Student: The target is a Rieske domain-containing protein: MITESTWTNIGPVSNYPLNLGSCVKVGGKQIAIFNLPTEQKWYAVQNFNPQNQRMVLSRGLTGDADGVPIVICPLHKYRYSLETGECFTESTYSLETFPIKVDGDSLVIEA

The starting design is a 91-residue minibinder: QSDFEIAEEYLLKGDKEKLKKLAKKVAKKDFGFDDDVEFKNITPQQVLFNLIMPSYEEGGYKKKLKKAIELIKKSNFSEEDKKNFIKFLNQ

Computed backbone of the complex, before any changes:
């Protein structure tokens, strides 16, 4: 039986530099990956910013707003939660988020 | 002298410390954030891209990106840092 949600191996964790956004393509989706050690957590969100129609979120600035880890779009300063995909600024759009975890020496994602 | 021109000098030298200082300055100045946002884990790569990206709408984006990549290749960064930097810019 084939399920619609499966974990995909996206390579060794060493391919994903600390504190840098990375981008991968899984099942036709371009996904931004963040390894944020201050949060002790991995995050995966869509790379497409619906506000400006650009595949750029992996290259945004990262930070924290009231305990919530965020990424900021480099073009128009849209702020998105890395946990929920919710936009905090002047937008009603949100990002799709993806379950992500370390499995052995590899990073796996459910997209 | 623009922040991008300053960044070019630091890129060529592979000067991580000065790039980090520029990163903090640019994040505060260019994004106009209130005190409720704390920038964490900011890297020189993120800052450089955020200095280039406005040129996408203003013109000159491809030229600035190409120049930044050429400078990184000639820089004193380690080969691993160059690879990660260029991969980041080309996403």
């Amino acid at each position: 039986m084939i399920t619609e949600s499966t974990w995909t191996n996206i390579g060794p964790v060493s391919n994903y530099p600390l504190n840098l956004g990375s981008c991968v393509k899984v099942g036709g989706k371009q996904i931004a990956i963040f390894n944020l050690p201050t949060e002790q957590k991995w995050y995966a969100v869509q790379n497409f910013n619906p506000q400006n129609q650009r595949m750029v979120l992996s290259r945004g600035l990262t930070g924290d707003a009231d305990g919530v880890p965020i990424v900021i779009c480099p073009l128009h300063k849209y702020r998105y939660s890395l946990e929920t995909g919710e936009c905090f600024t002047e937008s009603t759009y949100s990002l799709e988020t993806f379950p992500i975890k370390v499995d052995g020496d590899s990073l796996v994602i459910e997209a | 002298q623009s922040d991008f021109e300053i960044a070019e000098e630091y890129l060529l030298k592979g000067d991580k410390e000065k790039l980090k200082k520029l990163a903090k300055k640019v994040a505060k100045k260019d994004f106009g954030f209130d005190d409720d946002v704390e920038f964490k884990n900011i890297t020189p790569q993120q800052v450089l891209f955020n200095l280039i990206m406005p040129s996408y709408e203003e013109g000159g984006y491809k030229k600035k990106l190409k120049k930044a990549i050429e400078l990184i290749k000639k820089s004193n960064f380690s080969e691993e840092d160059k690879k990660n930097f260029i991969k980041f810019l080309n996403q």

Where do they meet?

Tutor: Every structure and binding outcome here is computed rather than measured. The site centres on the target's hydrophobic Leu61, Ile72 and Pro74, bordered by Leu20 and the charged Arg59, Asp64, Asp66, Lys77 and Arg79. The binder covers it with helices 2 and 3, the loop between them, and its C-terminal end.

Student: With binder glutamate 17 to lysine and aspartate 30 to asparagine, would it hold the target more firmly?

Tutor: Yes, more firmly, by prediction. Both positions lie in helix 2. Residue 17 has no steady target contact before or after, while Asn30 gains a backbone hydrogen bond to target Lys77, which Asp30 only grazes. Neighbouring binder Phe31 loses its own bond to that lysine. Neither replacement can take sole credit, and both carry forward into the best design so far, the basis for each new variant and comparison.

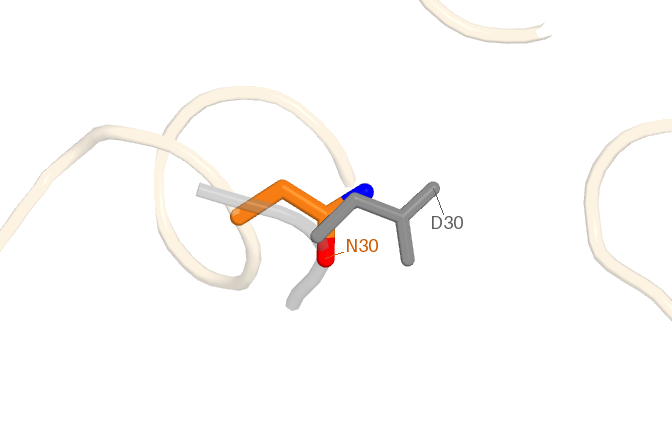
Binder aspartate 30 to asparagine, with the old side chain gray and the new one orange; target residues, blue in close-ups, are too distant to appear here. Dashes in these pictures mark polar contacts in a single prediction; the text goes by what most predictions agree on, which may be fewer bonds.

Student: What is the expected affinity change for phenylalanine 88 to tyrosine?

Tutor: A decrease. In helix 5, either ring rests against target Leu20 and Arg59, and tyrosine adds a hydrogen bond to that arginine's backbone. The bond may not repay the cost of taking a hydroxyl out of water.

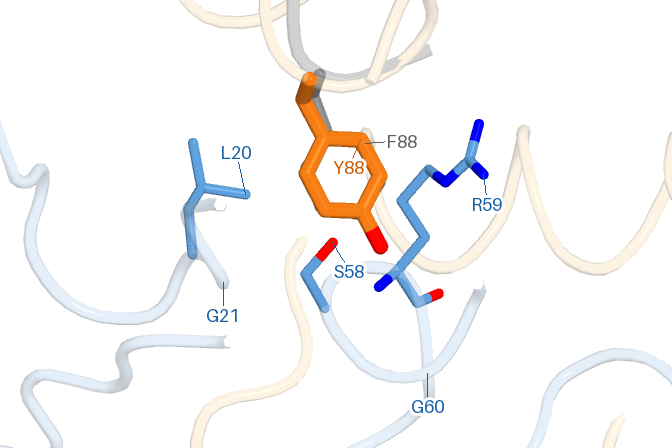
Binder phenylalanine 88 to tyrosine, beside target Leu20 and Arg59.

Student: Will phenylalanine 39 to tryptophan and glutamine 91 to alanine let the binder engage more strongly?

Tutor: No, much less strongly in the prediction. In the loop, Trp39 reaches beyond target Leu61 and Ile72 to Thr62, Gly63 and Ile70, while nearby binder residues lose contacts. Terminal Ala91 lacks glutamine's hydrogen bonds to the backbone of target Gly21 and Cys23. Crowding, lost bonds or both could be responsible.

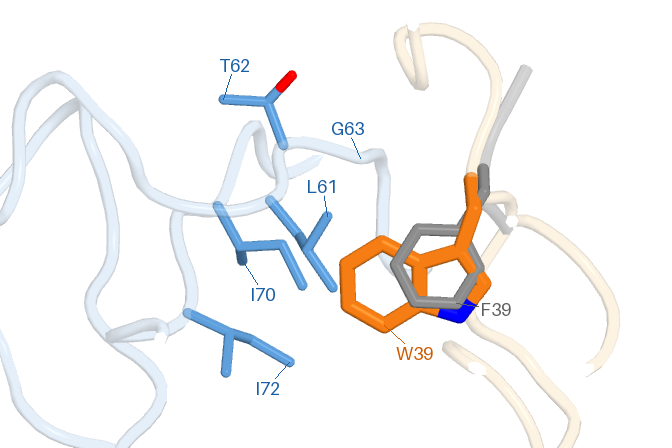
Binder phenylalanine 39 to tryptophan, near target Leu61, Ile70 and Ile72.

Student: Would asparagine 30 to leucine give a firmer hold?

Tutor: No, the modelled hold is about as firm as before. Leu30 loses the backbone hydrogen bond to target Lys77, while binder Lys40 gains backbone bonds to target Thr62, perhaps compensating. Asn30 stays.

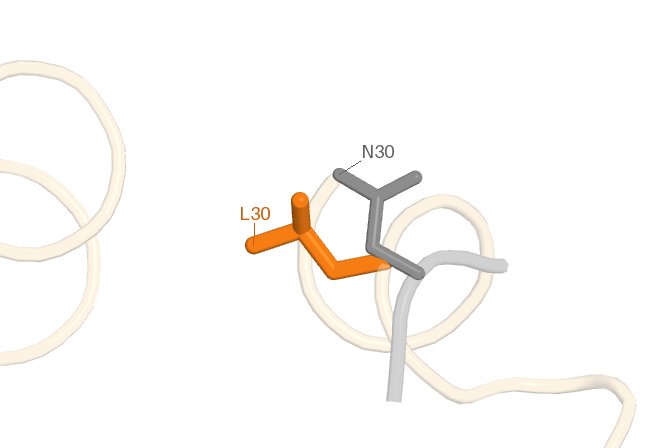
Binder asparagine 30 to leucine, with no target residue near enough to draw.

Student: How is affinity expected to change with phenylalanine 49 to tyrosine?

Tutor: It is expected to fall. Both rings sit in helix 3 against target Arg59 and Pro74. The added hydroxyl finds no hydrogen-bond partner on the target, and binder Leu89 loses its backbone bond to that arginine, so extra polarity may fit poorly here.

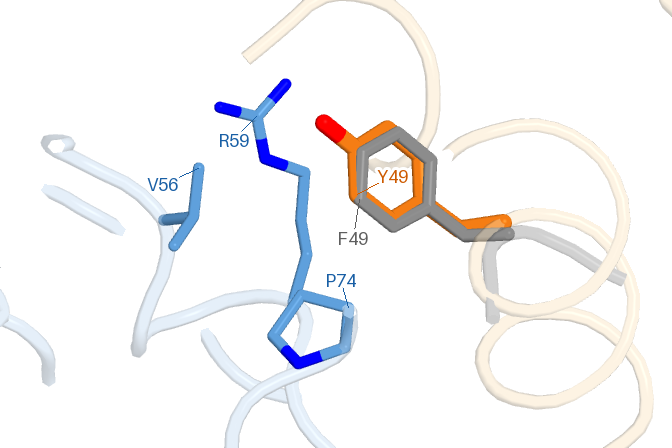
Binder phenylalanine 49 to tyrosine, with target Val56, Arg59 and Pro74.

Student: Will asparagine 50 to methionine and glutamine 91 to threonine strengthen engagement?

Tutor: No, predicted engagement is far weaker. Met50, in helix 3, still touches target Leu61 and Pro74 but loses asparagine's hydrogen bond to the Arg59 backbone. The shorter Thr91 gives up the bonds to target Gly21 and Cys23. With polar contacts lost at both positions, the blame cannot be divided.

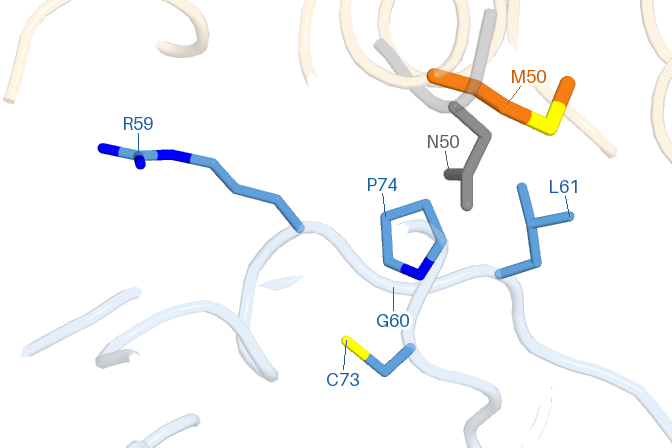
Binder asparagine 50 to methionine, near target Arg59, Leu61 and Pro74.

Student: With glutamine 46 to leucine, would the binder hold on more firmly?

Tutor: No, less firmly, as modelled. From helix 3, Gln46 hydrogen-bonds to target Thr62 and the Gly60 backbone. Leucine offers hydrophobic contact with target Leu61 instead, which apparently cannot make up for the amide's bonds.

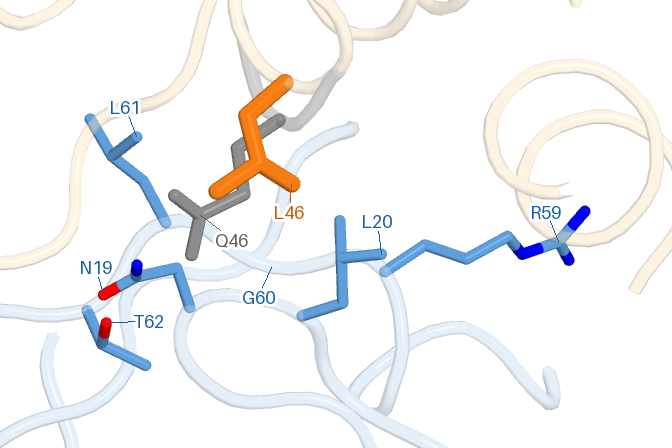
Binder glutamine 46 to leucine, beside target Gly60, Leu61 and Thr62.

Student: What affinity change is expected from asparagine 50 to serine?

Tutor: A large increase, and Ser50 joins the best design so far. Its own contacts do not explain this: it loses the bond to target Arg59 and only brushes Leu61 and Pro74. However, binder Phe31 now reaches target Pro74, and binder Gln46 and Gln91 gain hydrogen bonds to the target's Asn19 backbone and Ser58, respectively. A small polar residue may let its neighbours settle closer.

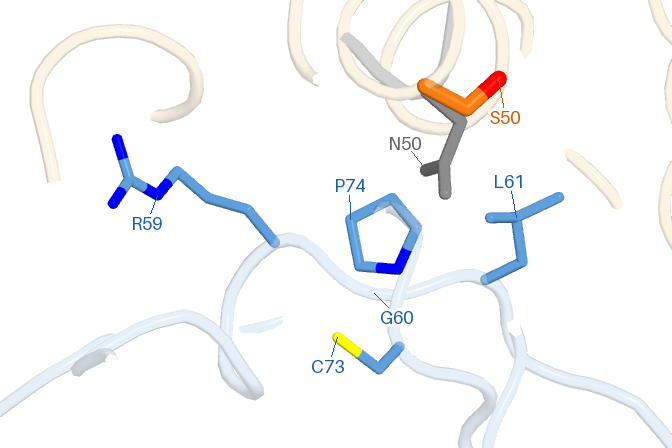
Binder asparagine 50 to serine, near target Arg59, Leu61 and Pro74.

Student: Will phenylalanine 31 to valine let the binder engage more strongly?

Tutor: No, far less strongly, by prediction. From helix 2, Phe31 spans target Leu61, Ile72, Pro74 and Lys77. Valine reaches only Ile72, probably leaving much of this hydrophobic patch uncovered.

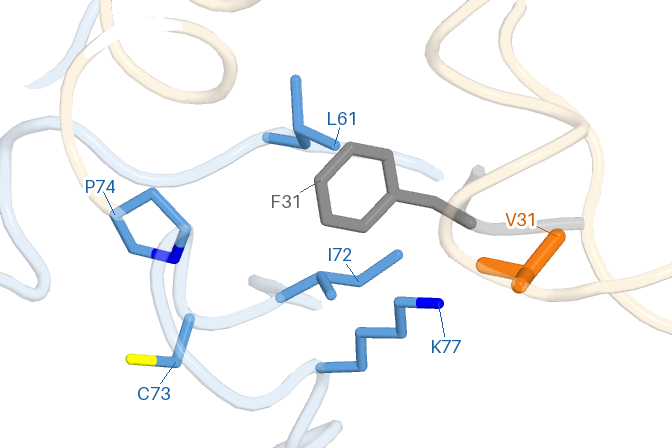
Binder phenylalanine 31 to valine, with target Leu61, Ile72, Pro74 and Lys77.

Student: Would serine 50 to alanine with phenylalanine 88 to tyrosine tighten the hold?

Tutor: No, the computed hold is much looser. Ala50 only skims target Pro74, binder Gln46 loses its bond to target Asn19, and Tyr88 again bonds to the target's Arg59 backbone. Tyrosine alone costs less in the earlier variant, which suggests that serine's hydroxyl matters too, though this pair does not isolate it.

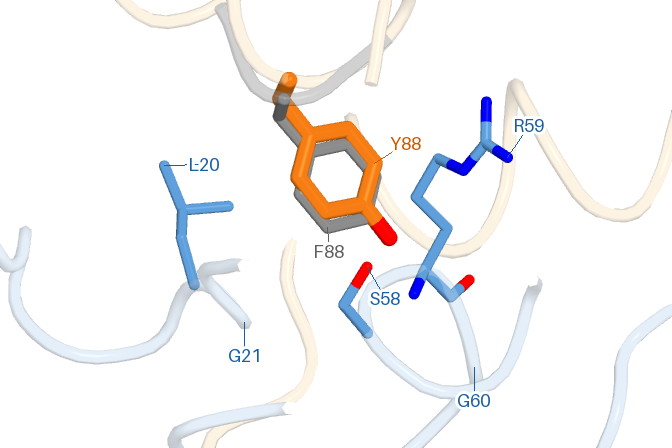
Binder phenylalanine 88 to tyrosine, near target Leu20, Ser58 and Arg59.

Student: What is the expected affinity change for aspartate 36 to glutamate with proline 54 to glutamate?

Tutor: An increase, and both carry forward. In the loop, Asp36 shares a backbone hydrogen bond with target Asp66, but their negative charges sit close together. The longer Glu36 forms a salt bridge with target Arg79 instead. In helix 3, Pro54 grazes target Leu75, whereas Glu54 has no steady contact. The bridge is a plausible cause, but removing a proline could also help the helix.

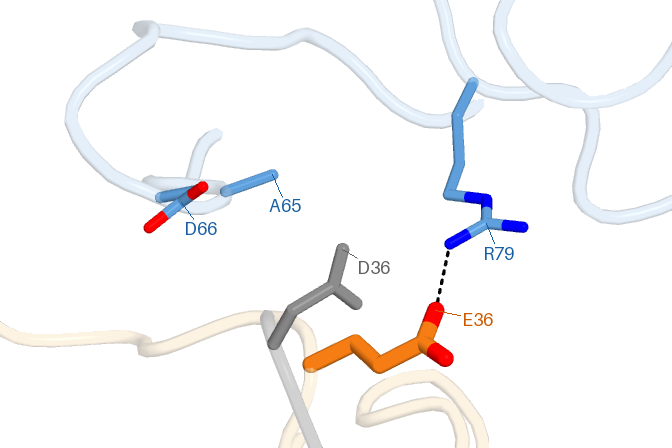
Binder aspartate 36 to glutamate, with target Ala65, Asp66 and Arg79.

Student: Will glutamate 36 to methionine and phenylalanine 49 to glutamate make engagement stronger?

Tutor: No, it is predicted to weaken. Uncharged Met36 cannot keep the salt bridge to target Arg79. Glu49 gains one with target Arg59 but loses the ring's contacts with Val56 and Pro74. The new charge pair seems insufficient to cover these losses.

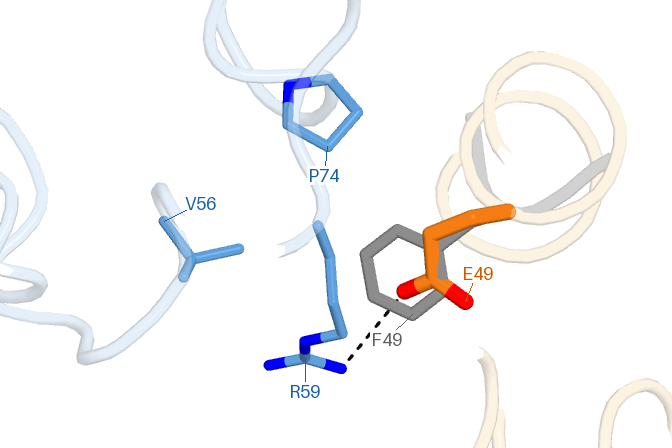
Binder phenylalanine 49 to glutamate, beside target Val56, Arg59 and Pro74.

Student: With phenylalanine 31 to leucine and methionine 53 to leucine, would the hold be firmer?

Tutor: No, much less firm, as modelled. Leu31 keeps target Leu61 and Pro74 but misses Ile72 and Lys77. Leu53, in helix 3, adds target Pro74 to methionine's contact with Leu75, and the binder's Glu36 bridge disappears. Given the valine result, losing the ring at 31 is the likelier cause, though either replacement could contribute.

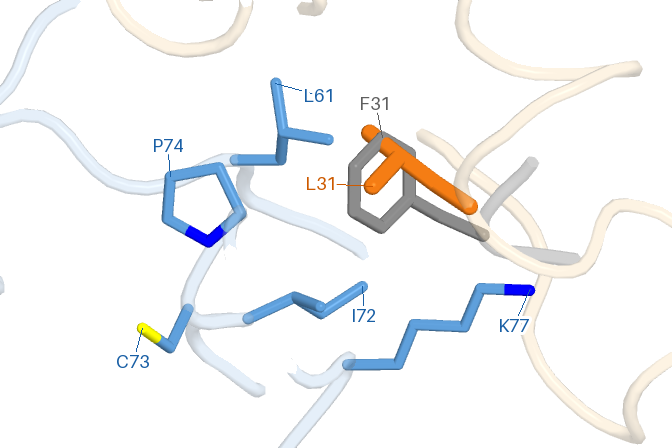
Binder phenylalanine 31 to leucine, with target Leu61, Ile72, Pro74 and Lys77.

Student: What change in affinity is expected for glutamate 38 to tyrosine with phenylalanine 49 to aspartate?

Tutor: A decrease. In the loop, Tyr38 lies against target Asp64 and Ala65, removing a like-charge pairing but also the backbone hydrogen bond with Asp64. Asp49 forms a salt bridge with target Arg59 while giving up Val56 and Pro74, and binder Glu36 loses its bridge. An acid again seems a poor substitute for the ring, although its effect is not isolated.

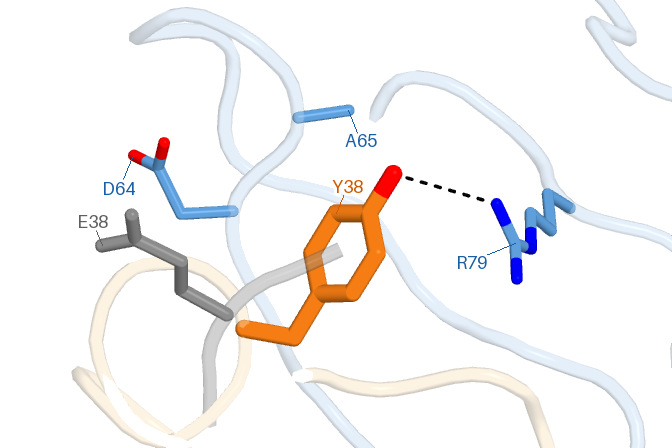
Binder glutamate 38 to tyrosine, near target Asp64, Ala65 and Arg79.

Student: Will glutamate 38 to asparagine let the binder engage more strongly?

Tutor: No, about as strongly in the prediction. Asn38 keeps the backbone bond with target Asp64 and removes the negative charge beside it, suggesting that this repulsion costs little. Glu38 stays.

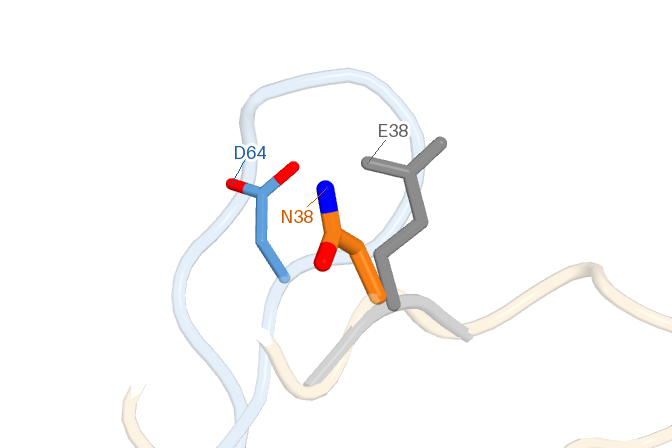
Binder glutamate 38 to asparagine, beside target Asp64.

Student: Would phenylalanine 33 to glycine and asparagine 90 to glutamate make the hold firmer?

Tutor: No, the predicted hold is about the same, and neither is kept. In the loop, Phe33 leans on target Lys77 and Arg79, while glycine scarcely reaches Arg79. Residue 90, in helix 5, only grazes target Arg59 either way. This ring appears dispensable, unless the two replacements offset each other.

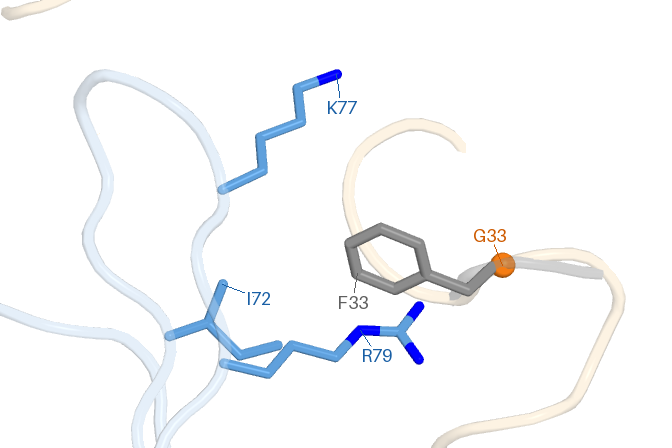
Binder phenylalanine 33 to glycine, with target Ile72, Lys77 and Arg79.

Student: How is affinity expected to respond to asparagine 30 to lysine with glutamate 36 to aspartate?

Tutor: It is expected to drop. Lys30 retains the backbone bond to target Lys77, but the shorter Asp36 loses the bridge to target Arg79. Reach may therefore matter as well as charge, though a penalty from the added lysine remains possible.

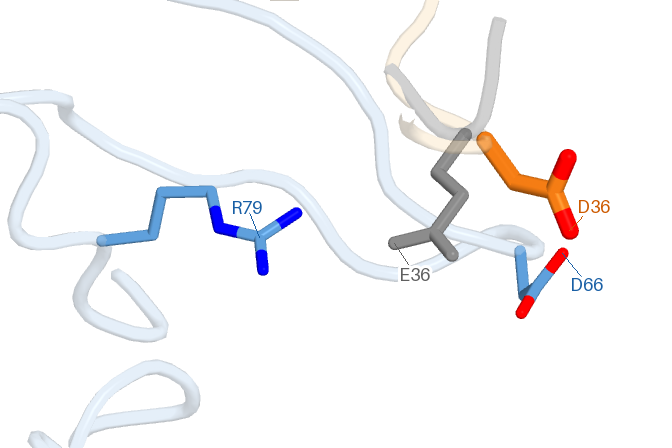
Binder glutamate 36 to aspartate, near target Asp66 and Arg79.

Student: Will alanine 27 to tryptophan strengthen engagement?

Tutor: No, computed engagement is far weaker. Ala27, in helix 2, hardly meets target Leu61, while tryptophan presses against both Leu61 and Ile72. Yet binder Phe31 loses target Pro74, and binder Phe33 and Glu36 lose target Arg79. The bulky ring probably displaces its neighbours.

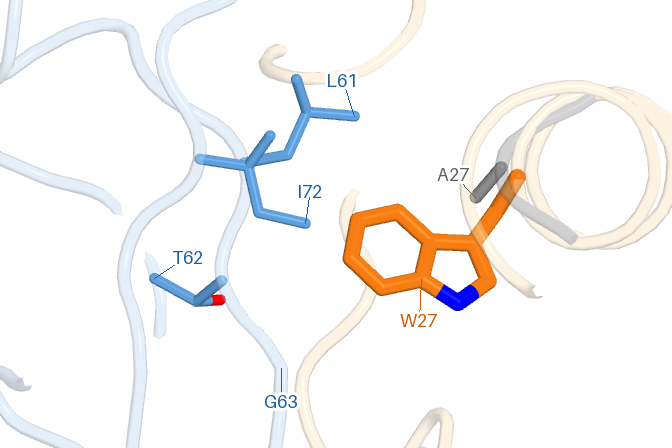
Binder alanine 27 to tryptophan, beside target Leu61 and Ile72.

Student: With asparagine 30 to serine, would the binder hold on more firmly?

Tutor: No, about as firmly, by prediction, so Asn30 stays. Serine makes the same backbone hydrogen bond to target Lys77. Together with the leucine result, this suggests a tolerant position.

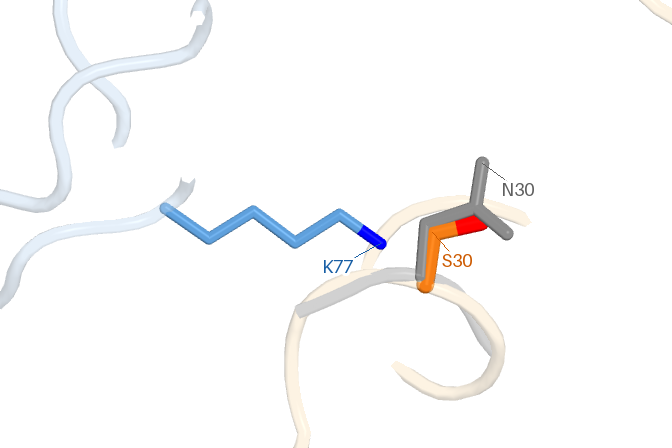
Binder asparagine 30 to serine, beside target Lys77.

Student: Which design comes out best overall?

Tutor: The one combining glutamate 17 to lysine, aspartate 30 to asparagine, aspartate 36 to glutamate, asparagine 50 to serine and proline 54 to glutamate. It is predicted to bind far better than the start, and its interface is modelled with confidence.

Its sequence is: QSDFEIAEEYLLKGDKKKLKKLAKKVAKKNFGFDDEVEFKNITPQQVLFSLIMESYEEGGYKKKLKKAIELIKKSNFSEEDKKNFIKFLNQ

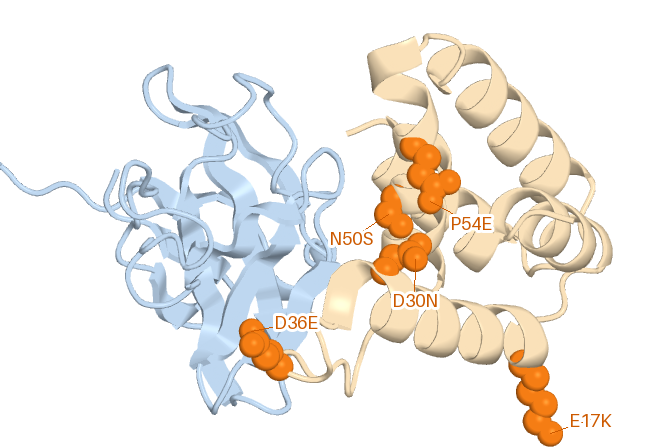
The whole final complex, with the target pale blue, the binder pale orange and side chains that differ from the start as orange spheres.

Student: What does this target want from a binder?

Tutor: The predictions favor phenylalanine at binder position 31, over the target's Leu61, Ile72 and Pro74 patch, and at 49 and 88, beside target Arg59. They favor glutamine at 46 for its hydrogen bonds, and small, polar serine at 50. Paired replacements suggest, less certainly, glutamine at 91 to bond with the target's backbone and glutamate at 36 to reach target Arg79. Binder positions 30, 38 and perhaps 33 allow more freedom.

They disfavor smaller side chains at 31, tyrosine at 49 or 88, leucine at 46, tryptophan at 27 and probably acids at 49. An added contact is worth judging by what happens around it, since several variants gain one while their neighbours lose others, and predicted binding falls.